Mutating a nanobody against arsenate reductase

The target is an arsenate reductase (glutaredoxin) from the FCB group of bacteria: MIKIYHNSRCGKSRECLAFLEDSGKEFEVIKYLENVPTLNELKSIIEKLNIKPIELVRQKEKIWIENFKNKTMSEDEIIQAMISSPILIERPIIVNGNKAVIARPLENALTIL

The starting binder is a nanobody: EVQLVESGGGLVQPGGSLRLSCAASGSTSSFDVQAWYRQAPGKGRELVAGIATSGIIIYADSVKGRFTISRDNAKNTLYLQMNSLRPEDTAVYYCAFYFYEDDGGGAIRYWGQGTLVTVSS

Residues are numbered sequentially along each chain, not by an antibody scheme. The site spans two helical stretches of the target, one carrying K12, E15, F19 and D22, the other L106, E107 and L110. The binder's CDR3 and framework meet the first, CDR2 meets the second, and CDR1 reaches both. All structures here, and all verdicts on whether binding rises, falls or holds, are computed rather than measured.

1. G to M at position 50 is predicted to bind far more weakly. This CDR2 glycine only grazes the target's L110, and with methionine the binder has no reliable pose. There may be too little room for a long side chain.

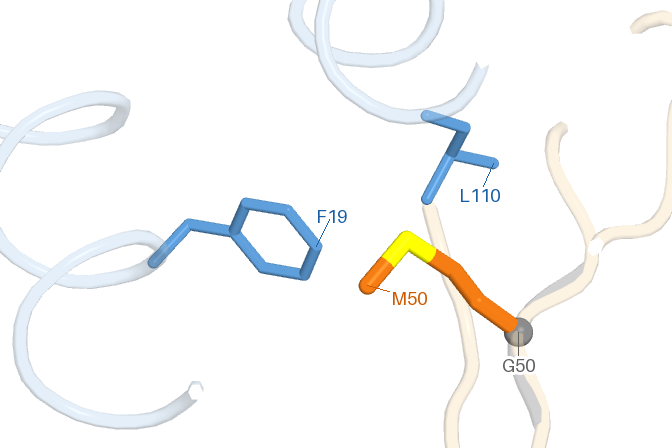
G to M at position 50 near the target's F19 and L110, overlaid on the earlier pose, with the old side chain gray, the new one orange and target residues blue. Each close-up shows one of several predicted models, with close polar atoms joined by dashes; the text goes by what most predictions agree on, which may be fewer bonds.

2. F to T at position 99, in CDR3, gives a predicted gain and becomes the best design so far. Both residues hydrogen-bond through their backbone to the target's E15. The binder's D32 now packs against E15, while its I56 loses the target's T111. These small shifts do not clearly explain the gain.

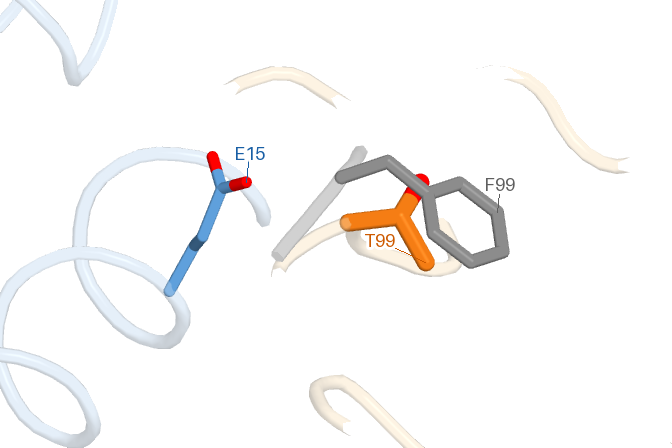
F to T at position 99 beside the target's E15.

3. R to K at position 109 is predicted to diminish binding. Lysine keeps this CDR3 residue's salt bridge to the target's D22, but packs on D22 instead of A18. Charge alone seems insufficient, and arginine's broad, flat tip may fit the helix better.

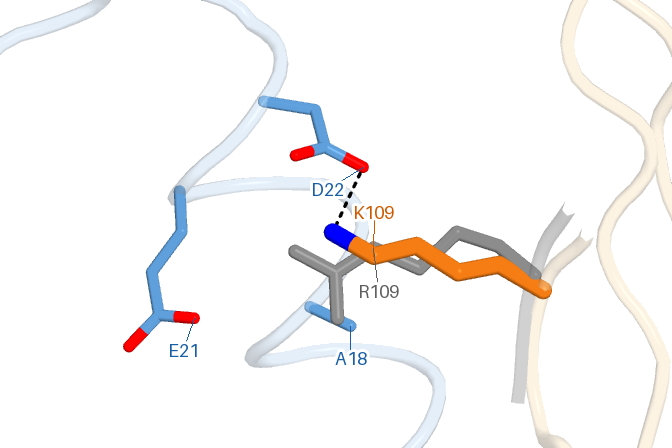
R to K at position 109 with the target's A18, E21 and D22.

4. Y to D at position 98, Y to L at 100, D to G at 102 and G to V at 104 together bring a large predicted loss, with no dependable pose. The binder's Y98 had packed on the target's E15, F19, D22 and L106 and hydrogen-bonded to D22. Aspartate puts negative charge near two acids, a plausible cause, though the four mutations cannot be separated.

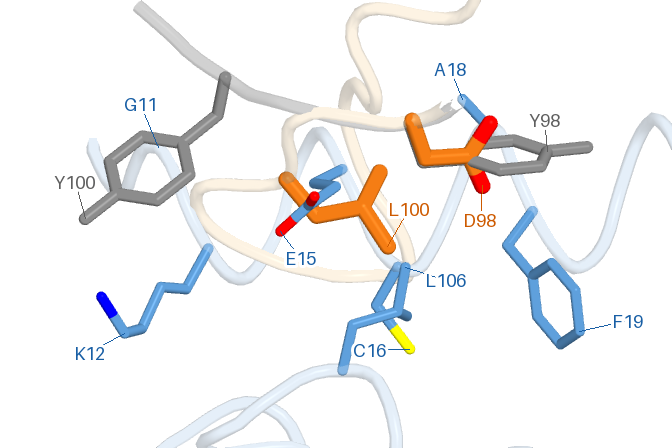
Y to D at position 98 and Y to L at 100, overlaid on the earlier pose near the target's K12, E15, F19 and L106.

5. Y to F at position 100 makes the modelled interaction much weaker. The tyrosine packs on the target's G11, K12 and E15 and hydrogen-bonds to K12. Phenylalanine, lacking the hydroxyl, lies against E15 and L106 in a shifted pose. In this version of the binder, the polar contact may help hold CDR3 in place.

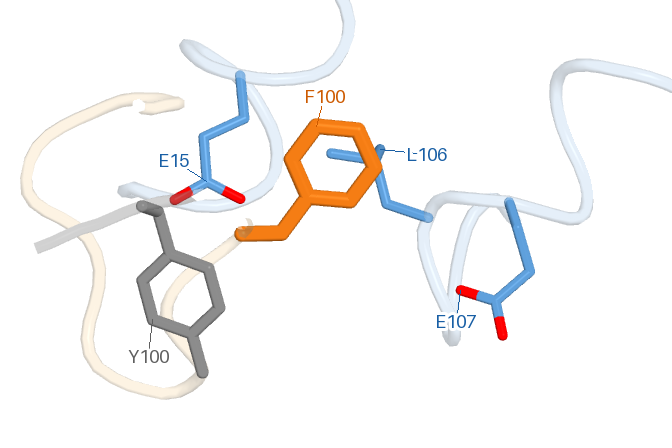
Y to F at position 100 near the target's E15, L106 and E107, with the old binder overlaid on the new pose.

6. V to L at position 33, G to D at 50, D to Y at 102 and G to D at 104 are predicted to be strongly deleterious, and no convincing pose emerges. The binder's V33 had nestled against the target's L106, E107 and L110. Enlarging both it and G50 could crowd that patch, but no single mutation can be blamed.

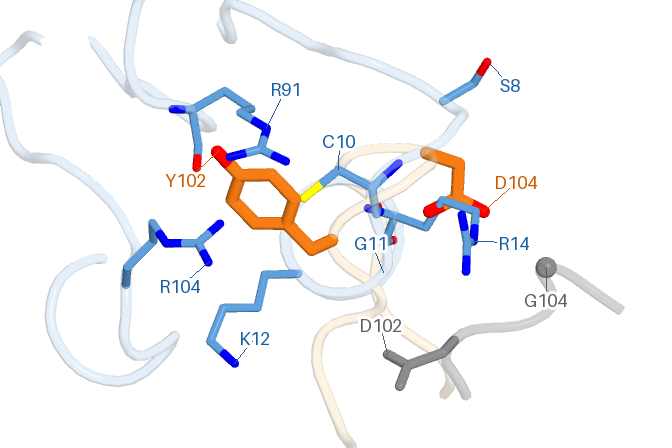
G to D at position 104 and D to Y at 102, overlaid on the earlier pose near the target's K12, R14 and R91.

7. G to I at position 50 is predicted to bind far more weakly, again without a reliable pose. The glycine has no lasting target contact to lose, so the added bulk is the likely problem.

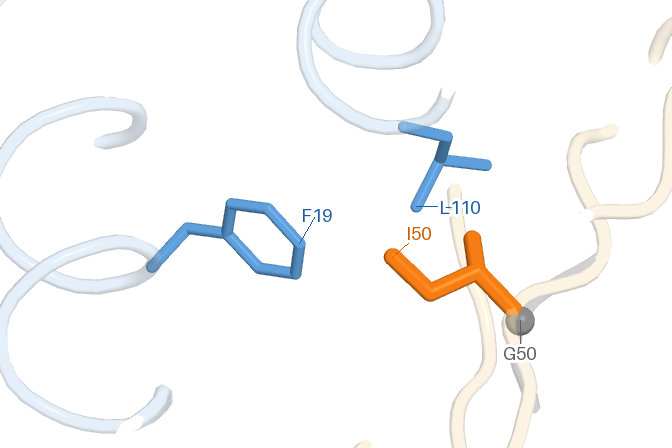
G to I at position 50, overlaid on the earlier pose near the target's F19 and L110.

8. A to L at position 52, Y to R at 98, T to K at 99 and Y to L at 100 give a large predicted loss. The model cannot place this mutant with confidence. It replaces both tyrosines that lie along the target's first helix and enlarges a residue packed against its E107, and any of these could contribute.

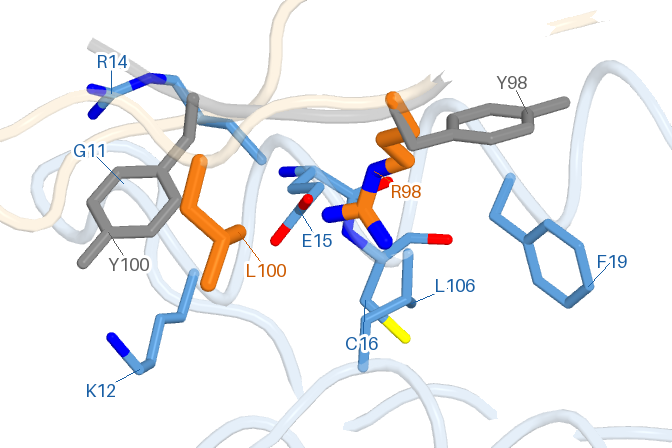
Y to R at position 98 and Y to L at 100, overlaid on the earlier pose near the target's K12, E15, F19 and L106.

9. I to V at position 51 with Y to S at 100 is predicted to be neutral and is not kept. Neither residue at 51 steadily touches the target. Serine preserves the packing on the target's G11, K12 and E15 and the hydrogen bond to K12, suggesting that the hydroxyl matters more than the ring in this setting.

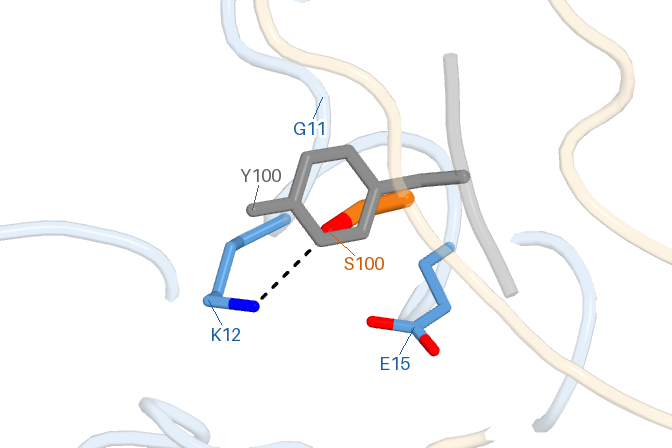
Y to S at position 100 with the target's G11, K12 and E15.

10. R to F at position 109 is predicted to diminish binding sharply, leaving no trustworthy pose. An uncharged ring cannot replace arginine's salt bridge to the target's D22, which may be why it fares so poorly.

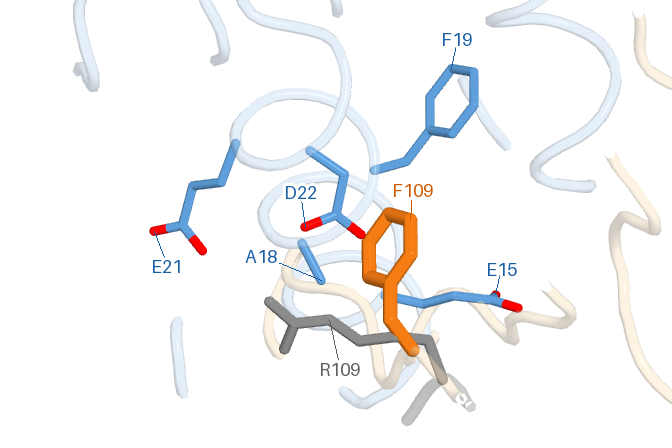
R to F at position 109, overlaid on the earlier pose near the target's A18, E21 and D22.

11. A to G at position 52 with Y to F at 100 is predicted to bind more tightly, making this the best design so far. Both positions now only brush the target, and the binder's T99 loses its bond to E15. However, its L47 gains packing and a backbone-to-backbone hydrogen bond with the target's S23, and its T53 backbone bonds to E107. Since the mutation at 100 alone gave a predicted loss, glycine at 52 appears to change the context, perhaps by letting the binder settle differently.

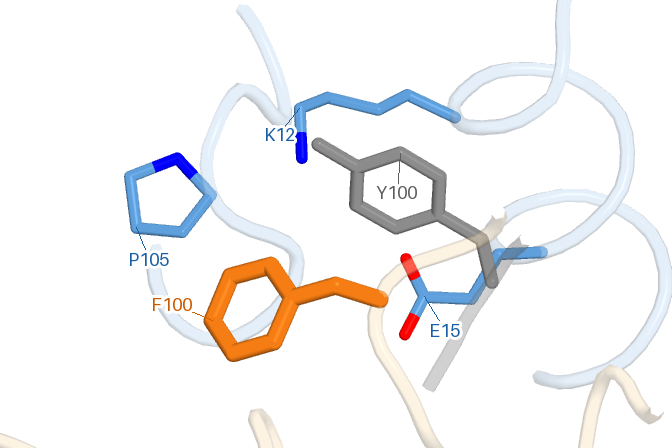
Y to F at position 100 near the target's K12, E15 and P105, with the old binder overlaid on the new pose.

12. T to R at position 53, I to L at 58, G to E at 106 and A to P at 107 are predicted to boost binding, and all four carry forward. Position 53 keeps its backbone bond to the target's E107, and 58 still packs on L110 and L113. The binder's 106 and 107 make no steady contact, so the contacts leave this gain unexplained.

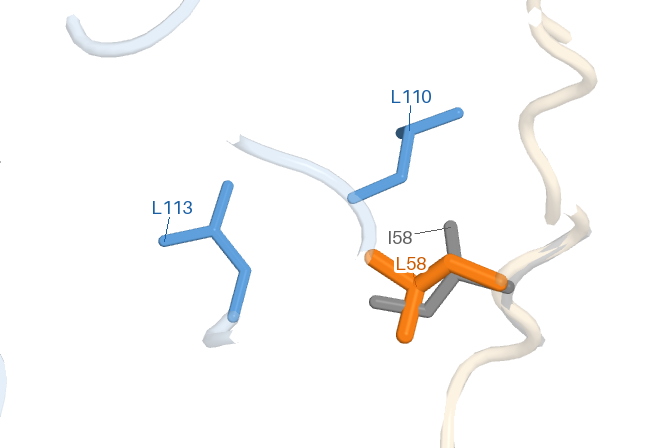
I to L at position 58 against the target's L110 and L113.

13. G to D at position 105 with I to Y at 108 makes the modelled interaction much weaker. The binder's I108 had packed on the target's R14 and E15, whereas tyrosine makes no lasting contact, and the neighbouring R109 slips off the target's A18. Position 105 stays clear of the target, but replacing glycine could restrict the loop's shape, so either mutation may contribute.

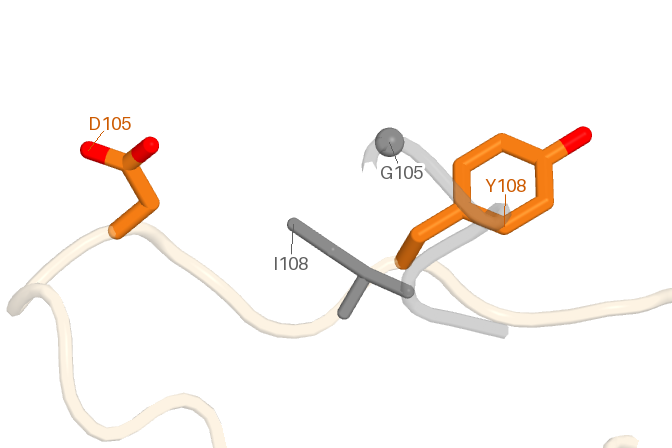
I to Y at position 108 and G to D at 105, with the old binder overlaid on the new pose and no target residue close enough to draw.

14. I to T at position 56 with E to D at 101 leaves predicted binding about the same, and neither is kept. Threonine gives up packing on the target's T111 but adds side-chain and backbone hydrogen bonds to E107, apparently an even trade. Position 101 has no steady contact either way.

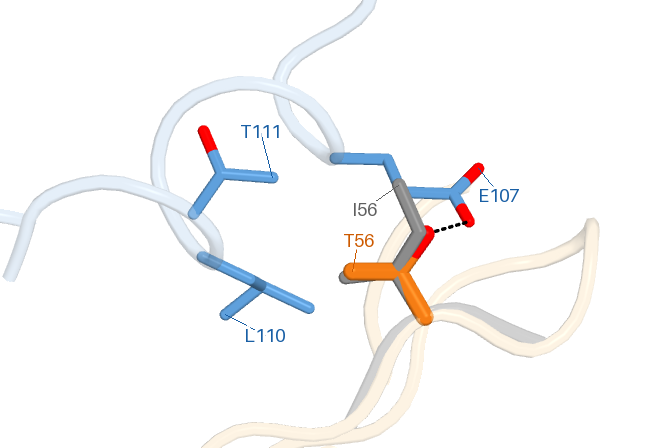
I to T at position 56 with the target's E107, L110 and T111.

15. L to N at position 58, T to F at 99, F to D at 100 and I to Y at 108 are predicted to be neutral together and are set aside. The binder's N58 hydrogen-bonds to the backbone of the target's L110 and L113. Its D100 forms a salt bridge with K12 but sits near the like-charged E15, while the backbones of 99 and 100 both bond to E15. Y108 only grazes E15, so new polar contacts may be offsetting lost packing.

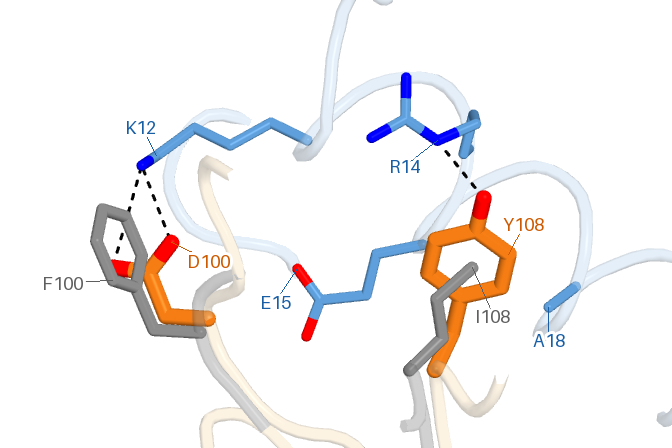
F to D at position 100 and I to Y at 108 with the target's K12, R14, E15 and A18.

16. G to A at position 50 brings no predicted change and is not kept. The methyl group packs on the target's L110, while the binder's V33 loses that contact. There seems to be room for alanine, but no net benefit.

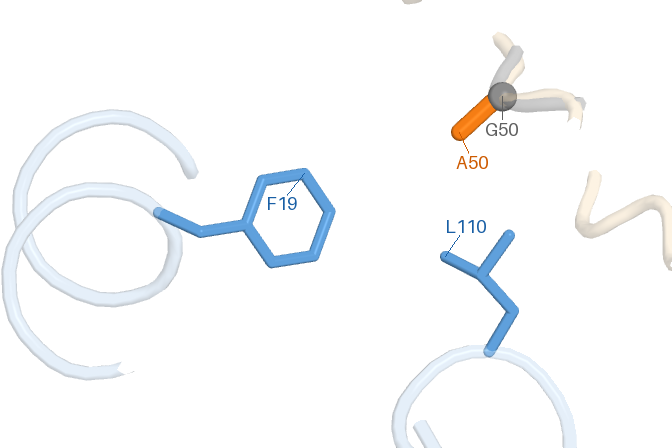
G to A at position 50 near the target's F19 and L110.

17. G to Y at position 50, L to I at 58, Y to N at 98 and F to W at 100 are predicted to be strongly deleterious, with no credible pose. Bulk at 50 and the removal of Y98 from the target's F19, L106 and D22 are both plausible causes, though neither is isolated here.

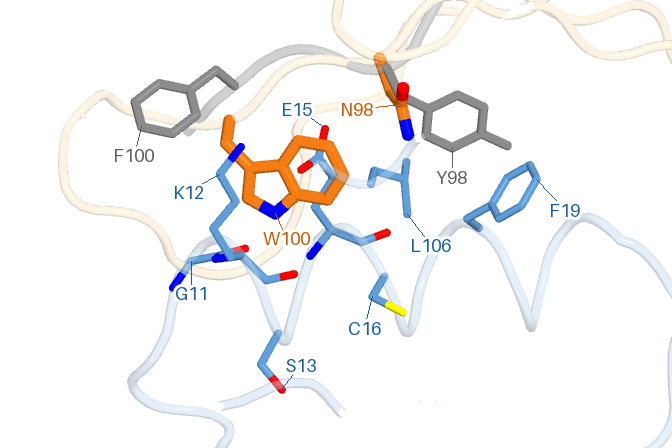
F to W at position 100 and Y to N at 98, overlaid on the earlier pose near the target's K12, E15, F19 and L106.

The best design overall is mutant 12, which includes the mutations of mutants 2 and 11. It has a confidently modelled interface and is predicted to bind far more tightly than the start: EVQLVESGGGLVQPGGSLRLSCAASGSTSSFDVQAWYRQAPGKGRELVAGIGRSGIILYADSVKGRFTISRDNAKNTLYLQMNSLRPEDTAVYYCAFYTFEDDGGEPIRYWGQGTLVTVSS

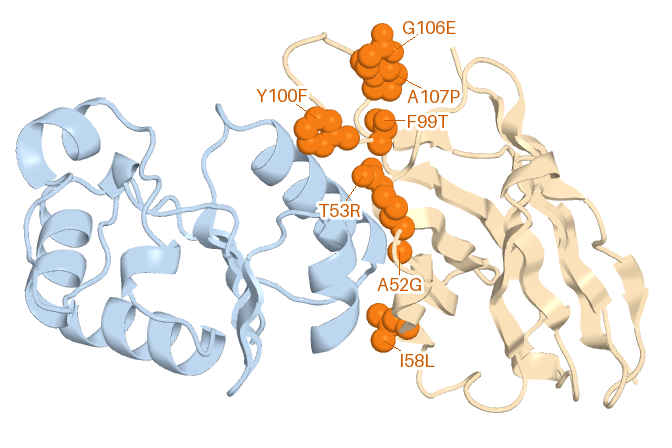
The final complex, with the target pale blue, the binder pale orange and side chains that differ from the start as orange spheres.

The predictions favor a binder that surrounds the target's D22, with salt bridges from R45 and R109, packing from Y37 and W111, and a hydrogen bond from Y98. Next door, the binder's L47 bonds to the target's S23. The hydrophobic patch of F19, L106, L110 and L113 is covered by the binder's V33, I56, L58 and Y98, although polar residues that add hydrogen bonds appear tolerable at 56 and 58. The backbone at 53 and the serine at 54 hold the target's E107, while the binder's D32 pairs with K12 and its I108 packs on R14 and E15.

The predictions also favor keeping arginine at 109 and nothing larger than alanine at 50. Replacing Y98 looks risky, though it is never tried alone. Position 100 depends on context: a hydroxyl seems to suit it when 52 is alanine, while phenylalanine is favored only in designs with glycine at 52.